# Side-chain swaps in a minibinder against LexA

The target is the SOS-response transcriptional repressor LexA from Plesiocystis pacifica.

Target sequence: MNAMDQLKQCRPLTARQARVLELIQVMTTERGYPPTRRELRDRLGLKSTTSVQEYLKALQAKGRIQLDAKVGRGIRIMGLLYLEK

Starting binder sequence: EKIVPNKKFMIEEGIKEFAREIFEEGGIELSEEDARWLLLERIFEEMDRHSAEAESEEERERVWKAYDEFIDDNFEEIAEKVWEEVEKLKKEQ

Co-folded model of the target and the binder:
């Protein structure tokens, strides 16, 4: 289903989604590897990983990360296209 | 002064409003998974609007936490009810 996928990619990040992406970037830079969902939950002060997973799905649908469920630290930031000058 | 989601509104009037808007965006072939995604996006957009009215970073963080907890506590129930309403709209076509 490509029309819906296209629509999702065109939507801008909300302010909260942008903050979550930034947190992923910071934690990855600090450690040299991406955080787990549990680590993100703890850093965000949340009780469960439910909203964390929904944030990750939103970021993936908007093309900002890629999720690999087979890897425990499977969050990959998609930052290559920001290299403009 | 707290800006928090109103669970009663989300059950009675908001469910039908969200369903109508989501159906209009997704059309007759809208899947349950995509409807769920669009619903969550509208909740995130509401969170963004309310957080933008915050007068301090502390207030903004309280808004974000309230919406995160609302999602954790209520999203599955709301998503189920919204999908039921979308299915009714599909059958009316």
């Amino acid at each position: 289903m490509n029309a819906m996928d296209q629509l999702k990619q065109c939507r801008p990040l909300t302010a909260r989604q942008a903050r979550v992406l930034e947190l992923i970037q910071v934690m990855t830079t600090e450690r040299g590897y991406p955080p787990t969902r549990r680590e993100l939950r703890d850093r965000l002060g949340l009780k469960s990983t439910t909203s964390v997973q929904e944030y990750l799905k939103a970021l993936q649908a908007k093309g900002r990360i890629q999720l690999d469920a087979k890897v425990g630290r499977g969050i990959r930031i998609m930052g290559l296209l920001y290299l403009e000058k | 002064e707290k800006i928090v989601p109103n669970k009663k509104f989300m059950i009675e009037e908001g469910i039908k409003e969200f369903a109508r808007e989501i159906f209009e965006e997704g059309g007759i072939e809208l899947s349950e998974e995509d409807a769920r995604w669009l619903l969550l996006e509208r909740i995130f957009e509401e969170m963004d609007r309310h957080s933008a009215e915050a007068e301090s970073e502390e207030e903004r963080e309280r808004v974000w936490k309230a919406y995160d907890e609302f999602i954790d506590d209520n999203f599955e129930e709301i998503a189920e009810k919204v999908w039921e309403e979308v299915e009714k709209l599909k059958k009316e076509q």

Every structure and binding outcome here is computed, and none has been measured.

## The binder's second helix

The first variant, Met47→Arg in the binder's second helix, is predicted to impair binding relative to the starting design. The swap puts a positive charge in place of a flexible, nonpolar side chain. Neither design settles into a reliable pose, so contacts cannot explain the difference.

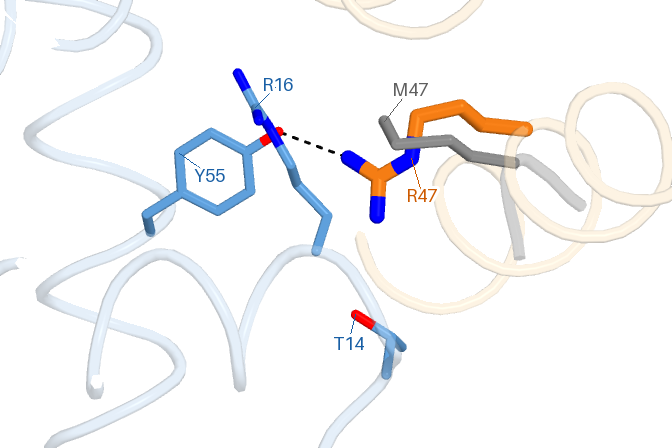
Met47→Arg near target Thr14, Arg16 and Tyr55, with the old side chain in gray, the new one in orange and target residues in blue. These views use one predicted model apiece and draw its polar contacts as dashes; the description keeps to bonds found in a majority of the models.

Glu41→Leu/Phe44→Ile, on the same helix, is expected to reduce affinity. An acid and an aromatic ring both give way to branched hydrocarbons. The binder's placement remains uncertain, and the two effects cannot be separated.

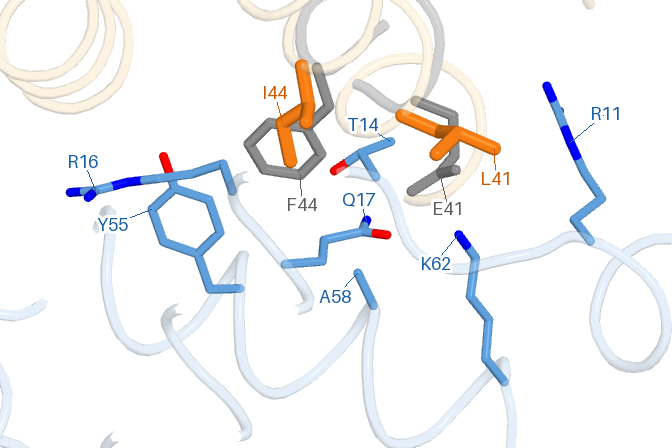
Glu41→Leu/Phe44→Ile among target residues including Arg11, Gln17, Tyr55 and Lys62.

Glu41→Ala alone is predicted to be harmful. Both variants lacking this acid fare worse, which hints that its charge is useful, though there is no dependable pose to show how. The starting design remains the running best.

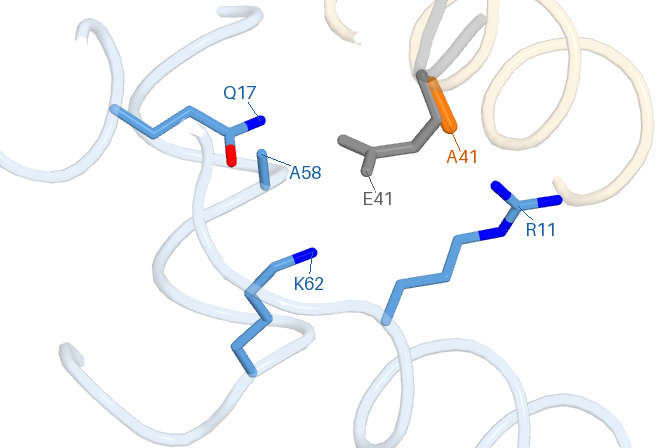
Glu41→Ala with target Arg11, Gln17, Ala58 and Lys62.

With Met47→Gln/Glu57→Lys, in the second and third helices, the modelled interface improves. A credible pose emerges, in which binder Gln47 rests against target Arg16 and hydrogen-bonds to target Tyr55. The binder's new Lys57 makes no consistent contact with the target. A neutral amide plausibly suits this spot because it can hydrogen-bond without repelling Arg16, as arginine might. Still, neither swap is tested alone, and Lys57 could act indirectly. Both are carried into the new running best.

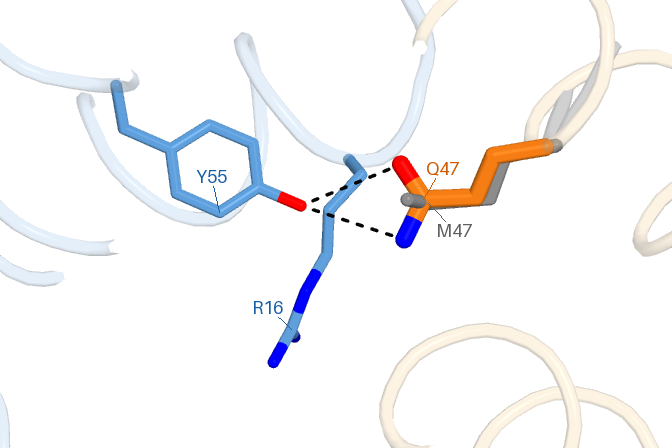
Met47→Gln beside target Arg16 and Tyr55.

## The target's Arg11 loop and the helix after it

Glu45→His, in the second helix, is predicted to be harmless, with no real gain either. Binder Glu45 forms a salt bridge with target Arg11, whereas histidine finds no lasting partner. This particular bridge appears dispensable, perhaps because another binder acid, Glu25, also reaches that arginine. The running best keeps Glu45.

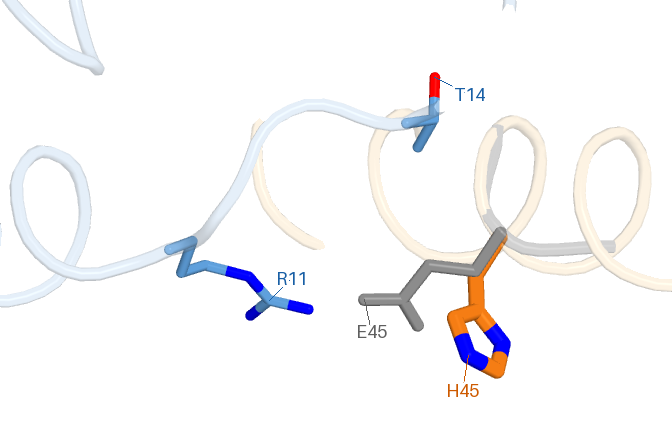
Glu45→His with target Arg11 and Thr14.

In the first helix, Glu25→Gly is expected to reduce affinity. The salt bridge from this position to target Arg11 disappears, as does the hydrogen bond from binder Glu41 to target Gln17, while binder Phe75 comes against target Glu54. Since one bridge to Arg11 can be spared at position 45, the cost here may also reflect glycine loosening the helix and shifting the pose.

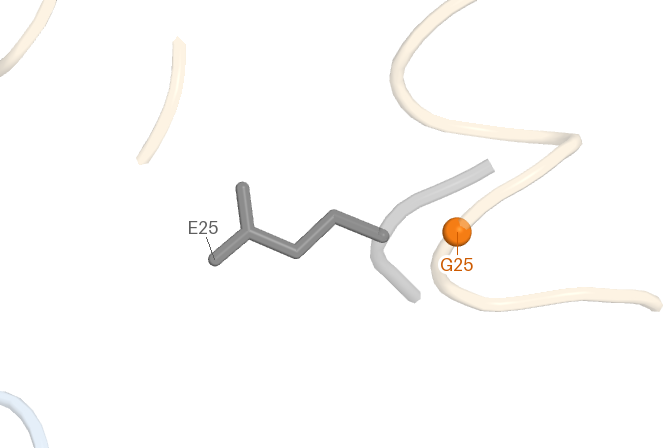
Glu25→Gly, with the old binder overlaid on the new pose and no target residue near enough to draw.

When the third helix receives Trp64→Gly, the modelled interface deteriorates sharply. The tryptophan lies against target Arg16 and Arg19, and without it the binder can no longer be placed with confidence. A broad indole ring is a good partner for arginine side chains. Glycine removes that surface and may destabilize the helix as well.

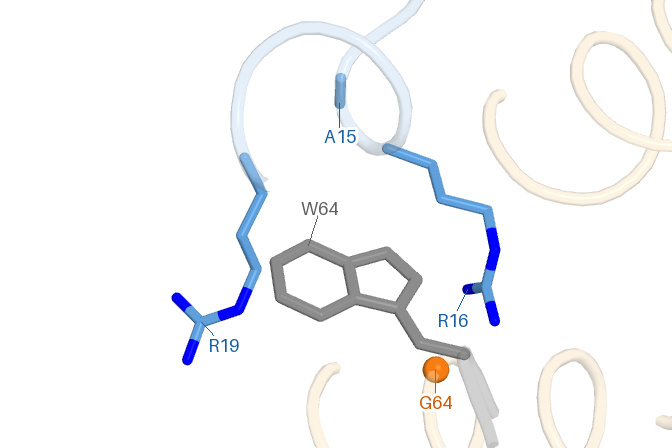
Trp64→Gly with target Ala15, Arg16 and Arg19.

## Around the target's Glu54 helix

Phe75→Leu, further along the third helix, is predicted to improve binding greatly. In the running best the phenylalanine has no steady hold on the target, but leucine settles against target Glu54. The smaller side chain may let the two helices meet more comfortably than a rigid ring does. Leu75 is carried forward.

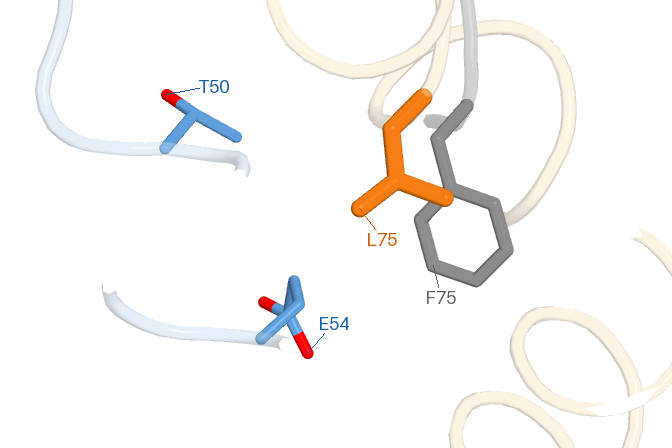
Phe75→Leu beside target Thr50 and Glu54.

Leu40→Ser, in the second helix, is expected to enhance affinity substantially. Leucine only leans on target Glu54, while serine keeps that contact and adds a hydrogen bond to it. Binder Trp37 now reaches target Lys57 and Ala58 and hydrogen-bonds to the Lys57 backbone, although binder Lys65 loses its bond to the backbone of target Gly45. A small hydroxyl side chain suits an acidic neighbour and probably allows a closer approach. Ser40 joins the running best.

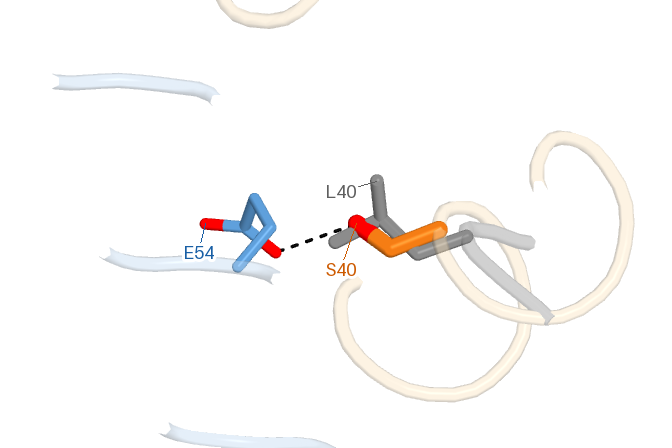
Leu40→Ser beside target Glu54.

Ser40→Tyr/Asp68→Glu, spanning the second and third helices, is predicted to be very harmful. Tyrosine still touches target Glu54 but lacks the hydrogen bond, and binder Arg36 loses its salt bridge to that residue. Binder Glu68 preserves the aspartate's links to target Arg16, Leu46 and Tyr55 and adds contact with Ser51, while binder Trp64 parts from target Ala15. Crowding at position 40 is a reasonable suspect, but the longer acid could also displace the third helix.

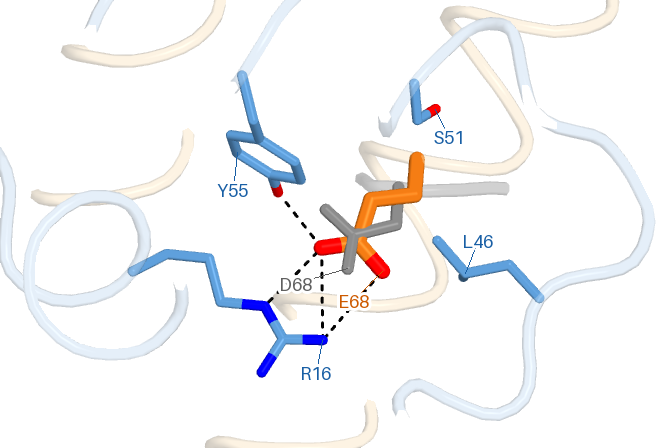
Asp68→Glu with target Arg16, Leu46, Ser51 and Tyr55.

Leu75→Ile leaves predicted binding about the same. Leucine at this stage lies against target Thr50 and Glu54, whereas isoleucine only grazes Thr50. Some other packing loosens too, including that of binder Ile71 with target Thr50. Snug contact at position 75 therefore seems optional, and the earlier gain may owe more to removing phenylalanine. Leu75 stays.

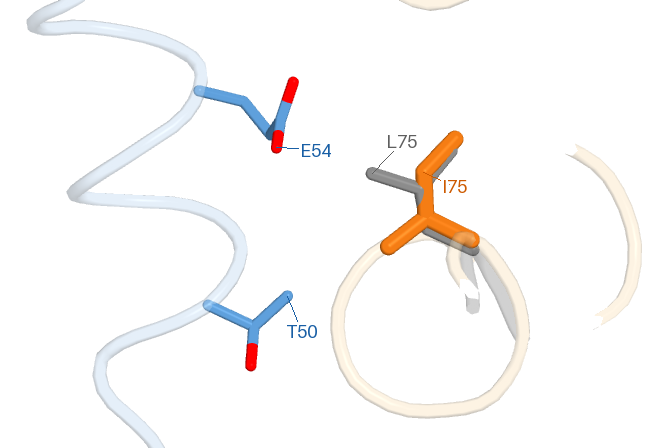
Leu75→Ile with target Thr50 and Glu54.

The modelled interface holds roughly level with Asp48→Asn/Leu75→Asn. In the second helix, binder Asn48 reproduces the aspartate's contact with target Thr14 and its hydrogen bond to the Ala15 backbone, so these do not seem to require a charge. Binder Asn75 merely brushes target Thr50 and Glu54, again suggesting a tolerant position. The bridge from binder Arg36 to target Glu54 also goes, with no evident net cost. Neither swap is kept.

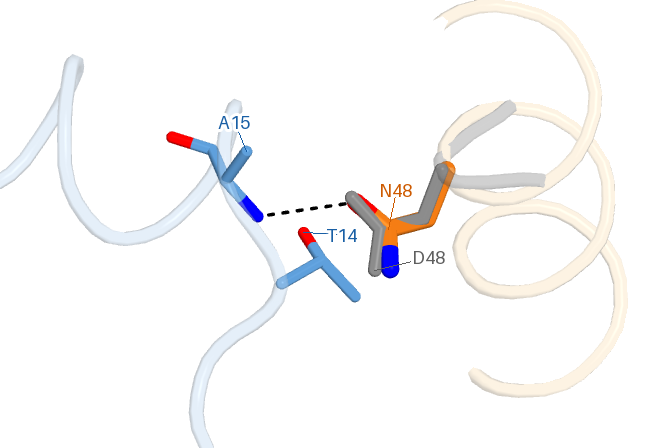
Asp48→Asn beside target Thr14 and Ala15.

Ser40→Lys is predicted to impair binding severely. Lysine forms a salt bridge with target Glu54, but it also brings a positive charge close to target Lys57. Binder Arg36 loses its own bridge to Glu54, and binder Trp37 loses its hydrogen bond to the target backbone. Leucine, lysine and the variant containing tyrosine all trail serine, which suggests that small size matters more here than pairing charges.

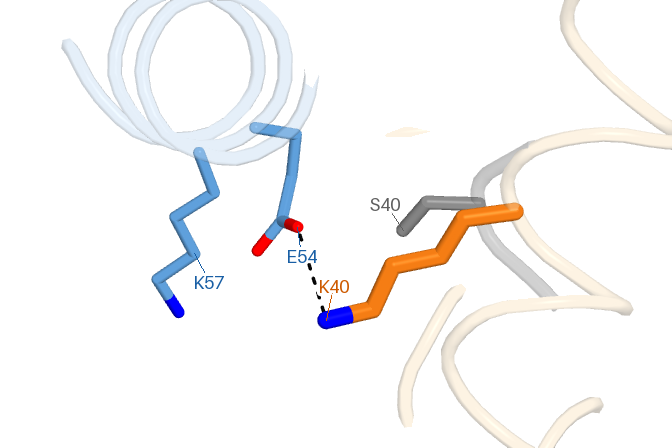
Ser40→Lys with target Glu54 and Lys57.

## The target's Leu46 to Ser48 loop

Asp72→Thr, in the third helix, is expected to reduce affinity steeply. The aspartate hydrogen-bonds to target Ser48 and Ser51, including the Ser51 backbone, where the loop runs into a helix. Threonine trades this network for simple contact with target Thr50. Farther away, binder Trp37 lets go of target Lys57, and binder Glu25 loses its bridge to target Arg11. A carboxylate is well suited to the hydroxyls and exposed backbone amides at the start of a helix, and threonine apparently cannot stand in for it.

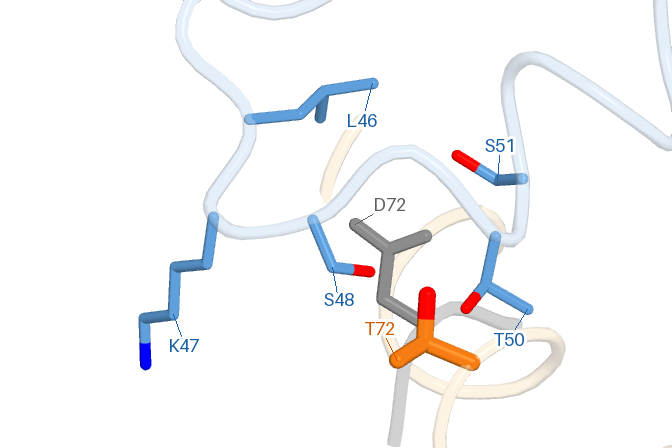
Asp72→Thr with target Leu46, Lys47, Ser48, Thr50 and Ser51.

One turn back along that helix, Asp68→Tyr makes the modelled interface deteriorate badly. The aspartate forms a salt bridge with target Arg16, hydrogen-bonds to Tyr55 and nestles against Leu46 and Tyr55. With tyrosine, no trustworthy pose remains. Glutamate keeps those interactions in the earlier paired variant, so the lost charge, the bulk of the ring or both are likely causes.

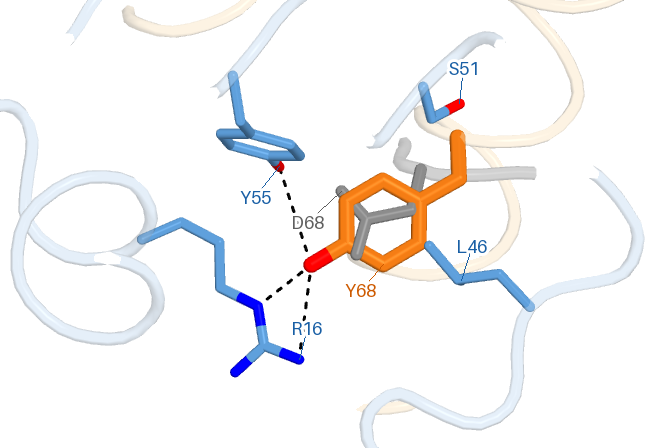
Asp68→Tyr with target Arg16, Leu46, Ser51 and Tyr55.

## The target's first helix and the Arg16–Tyr55 patch

Glu25→Phe/Leu38→Lys, in the binder's first and second helices, is predicted to be harmful. Phenylalanine gives up the salt bridge with target Arg11 for nonpolar contact with Met4 and Leu7, and lysine touches target Met4 as leucine does. Binder Trp37 meanwhile loses its hold on target Arg11 and Lys57. The new contacts seem not to repay these losses. The result agrees with the glycine variant in favoring Glu25, though Lys38 may share the blame.

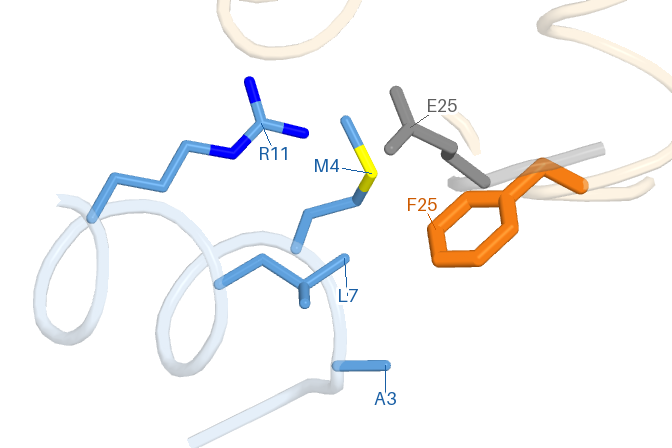
Glu25→Phe with target Ala3, Met4, Leu7 and Arg11.

Gln47→Tyr, in the second helix, is expected to reduce affinity by a wide margin. Glutamine's contact with target Arg16 and its hydrogen bond to Tyr55 vanish, and tyrosine establishes nothing stable in their place. Binder Phe44 and Tyr67 pick up contacts, but binder Trp37, Ser40 and Trp64 each lose some packing. The ring probably fits poorly where the slender amide sits, forcing the interface to rearrange.

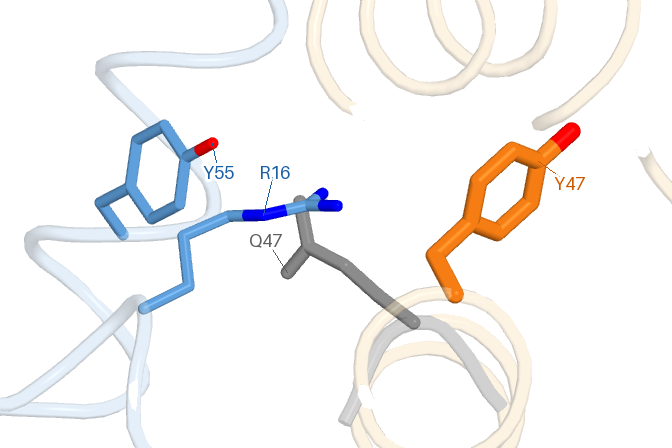
Gln47→Tyr beside target Arg16 and Tyr55.

## The whole interface

The best design overall carries Leu40→Ser/Met47→Gln/Glu57→Lys/Phe75→Leu. It has a confidently modelled interface and is predicted to bind far better than the starting design.

Final binder sequence: EKIVPNKKFMIEEGIKEFAREIFEEGGIELSEEDARWLLSERIFEEQDRHSAEAESKEERERVWKAYDEFIDDNLEEIAEKVWEEVEKLKKEQ

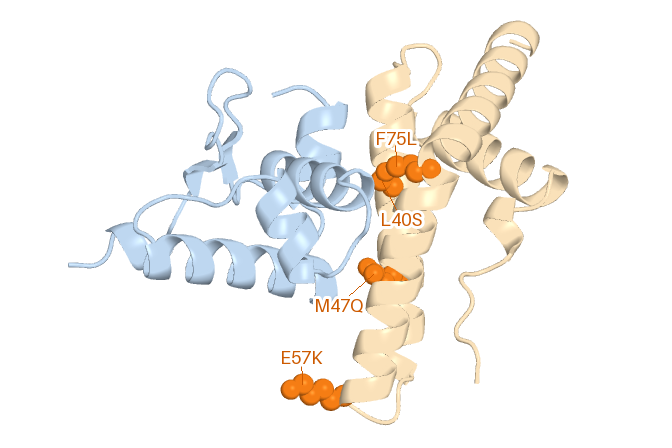
The final complex, with the target in pale blue, the binder in pale orange and the side chains that differ from the start as orange spheres.

The predictions favor a binder that meets target Arg16 and Tyr55 with a broad aromatic ring at position 64, aspartate at 68 and a neutral amide at 47. They also favor aspartate at 72 for target Ser48 and Ser51, and a small hydrogen-bonding residue at 40 for target Glu54. With serine there, binder Trp37 lies against target Lys57 and Ala58.

Acids appear preferable at binder positions 25 and 41. Both pair with target Arg11 in the final model, and Glu41 also reaches target Lys62 and Gln17. There is more latitude at position 45, which accepts histidine, and at 75, where isoleucine does about as well as leucine. Asparagine is tolerated at 48 and 75 together.

The models argue against glycine at 25 or 64, long or bulky side chains at 40, threonine at 72, and the aromatic rings tried at 47, 68 and 75. Above all, they favor side chains that fit the available space and preserve neighbouring hydrogen bonds over those that gain a local contact while disturbing the rest of the interface.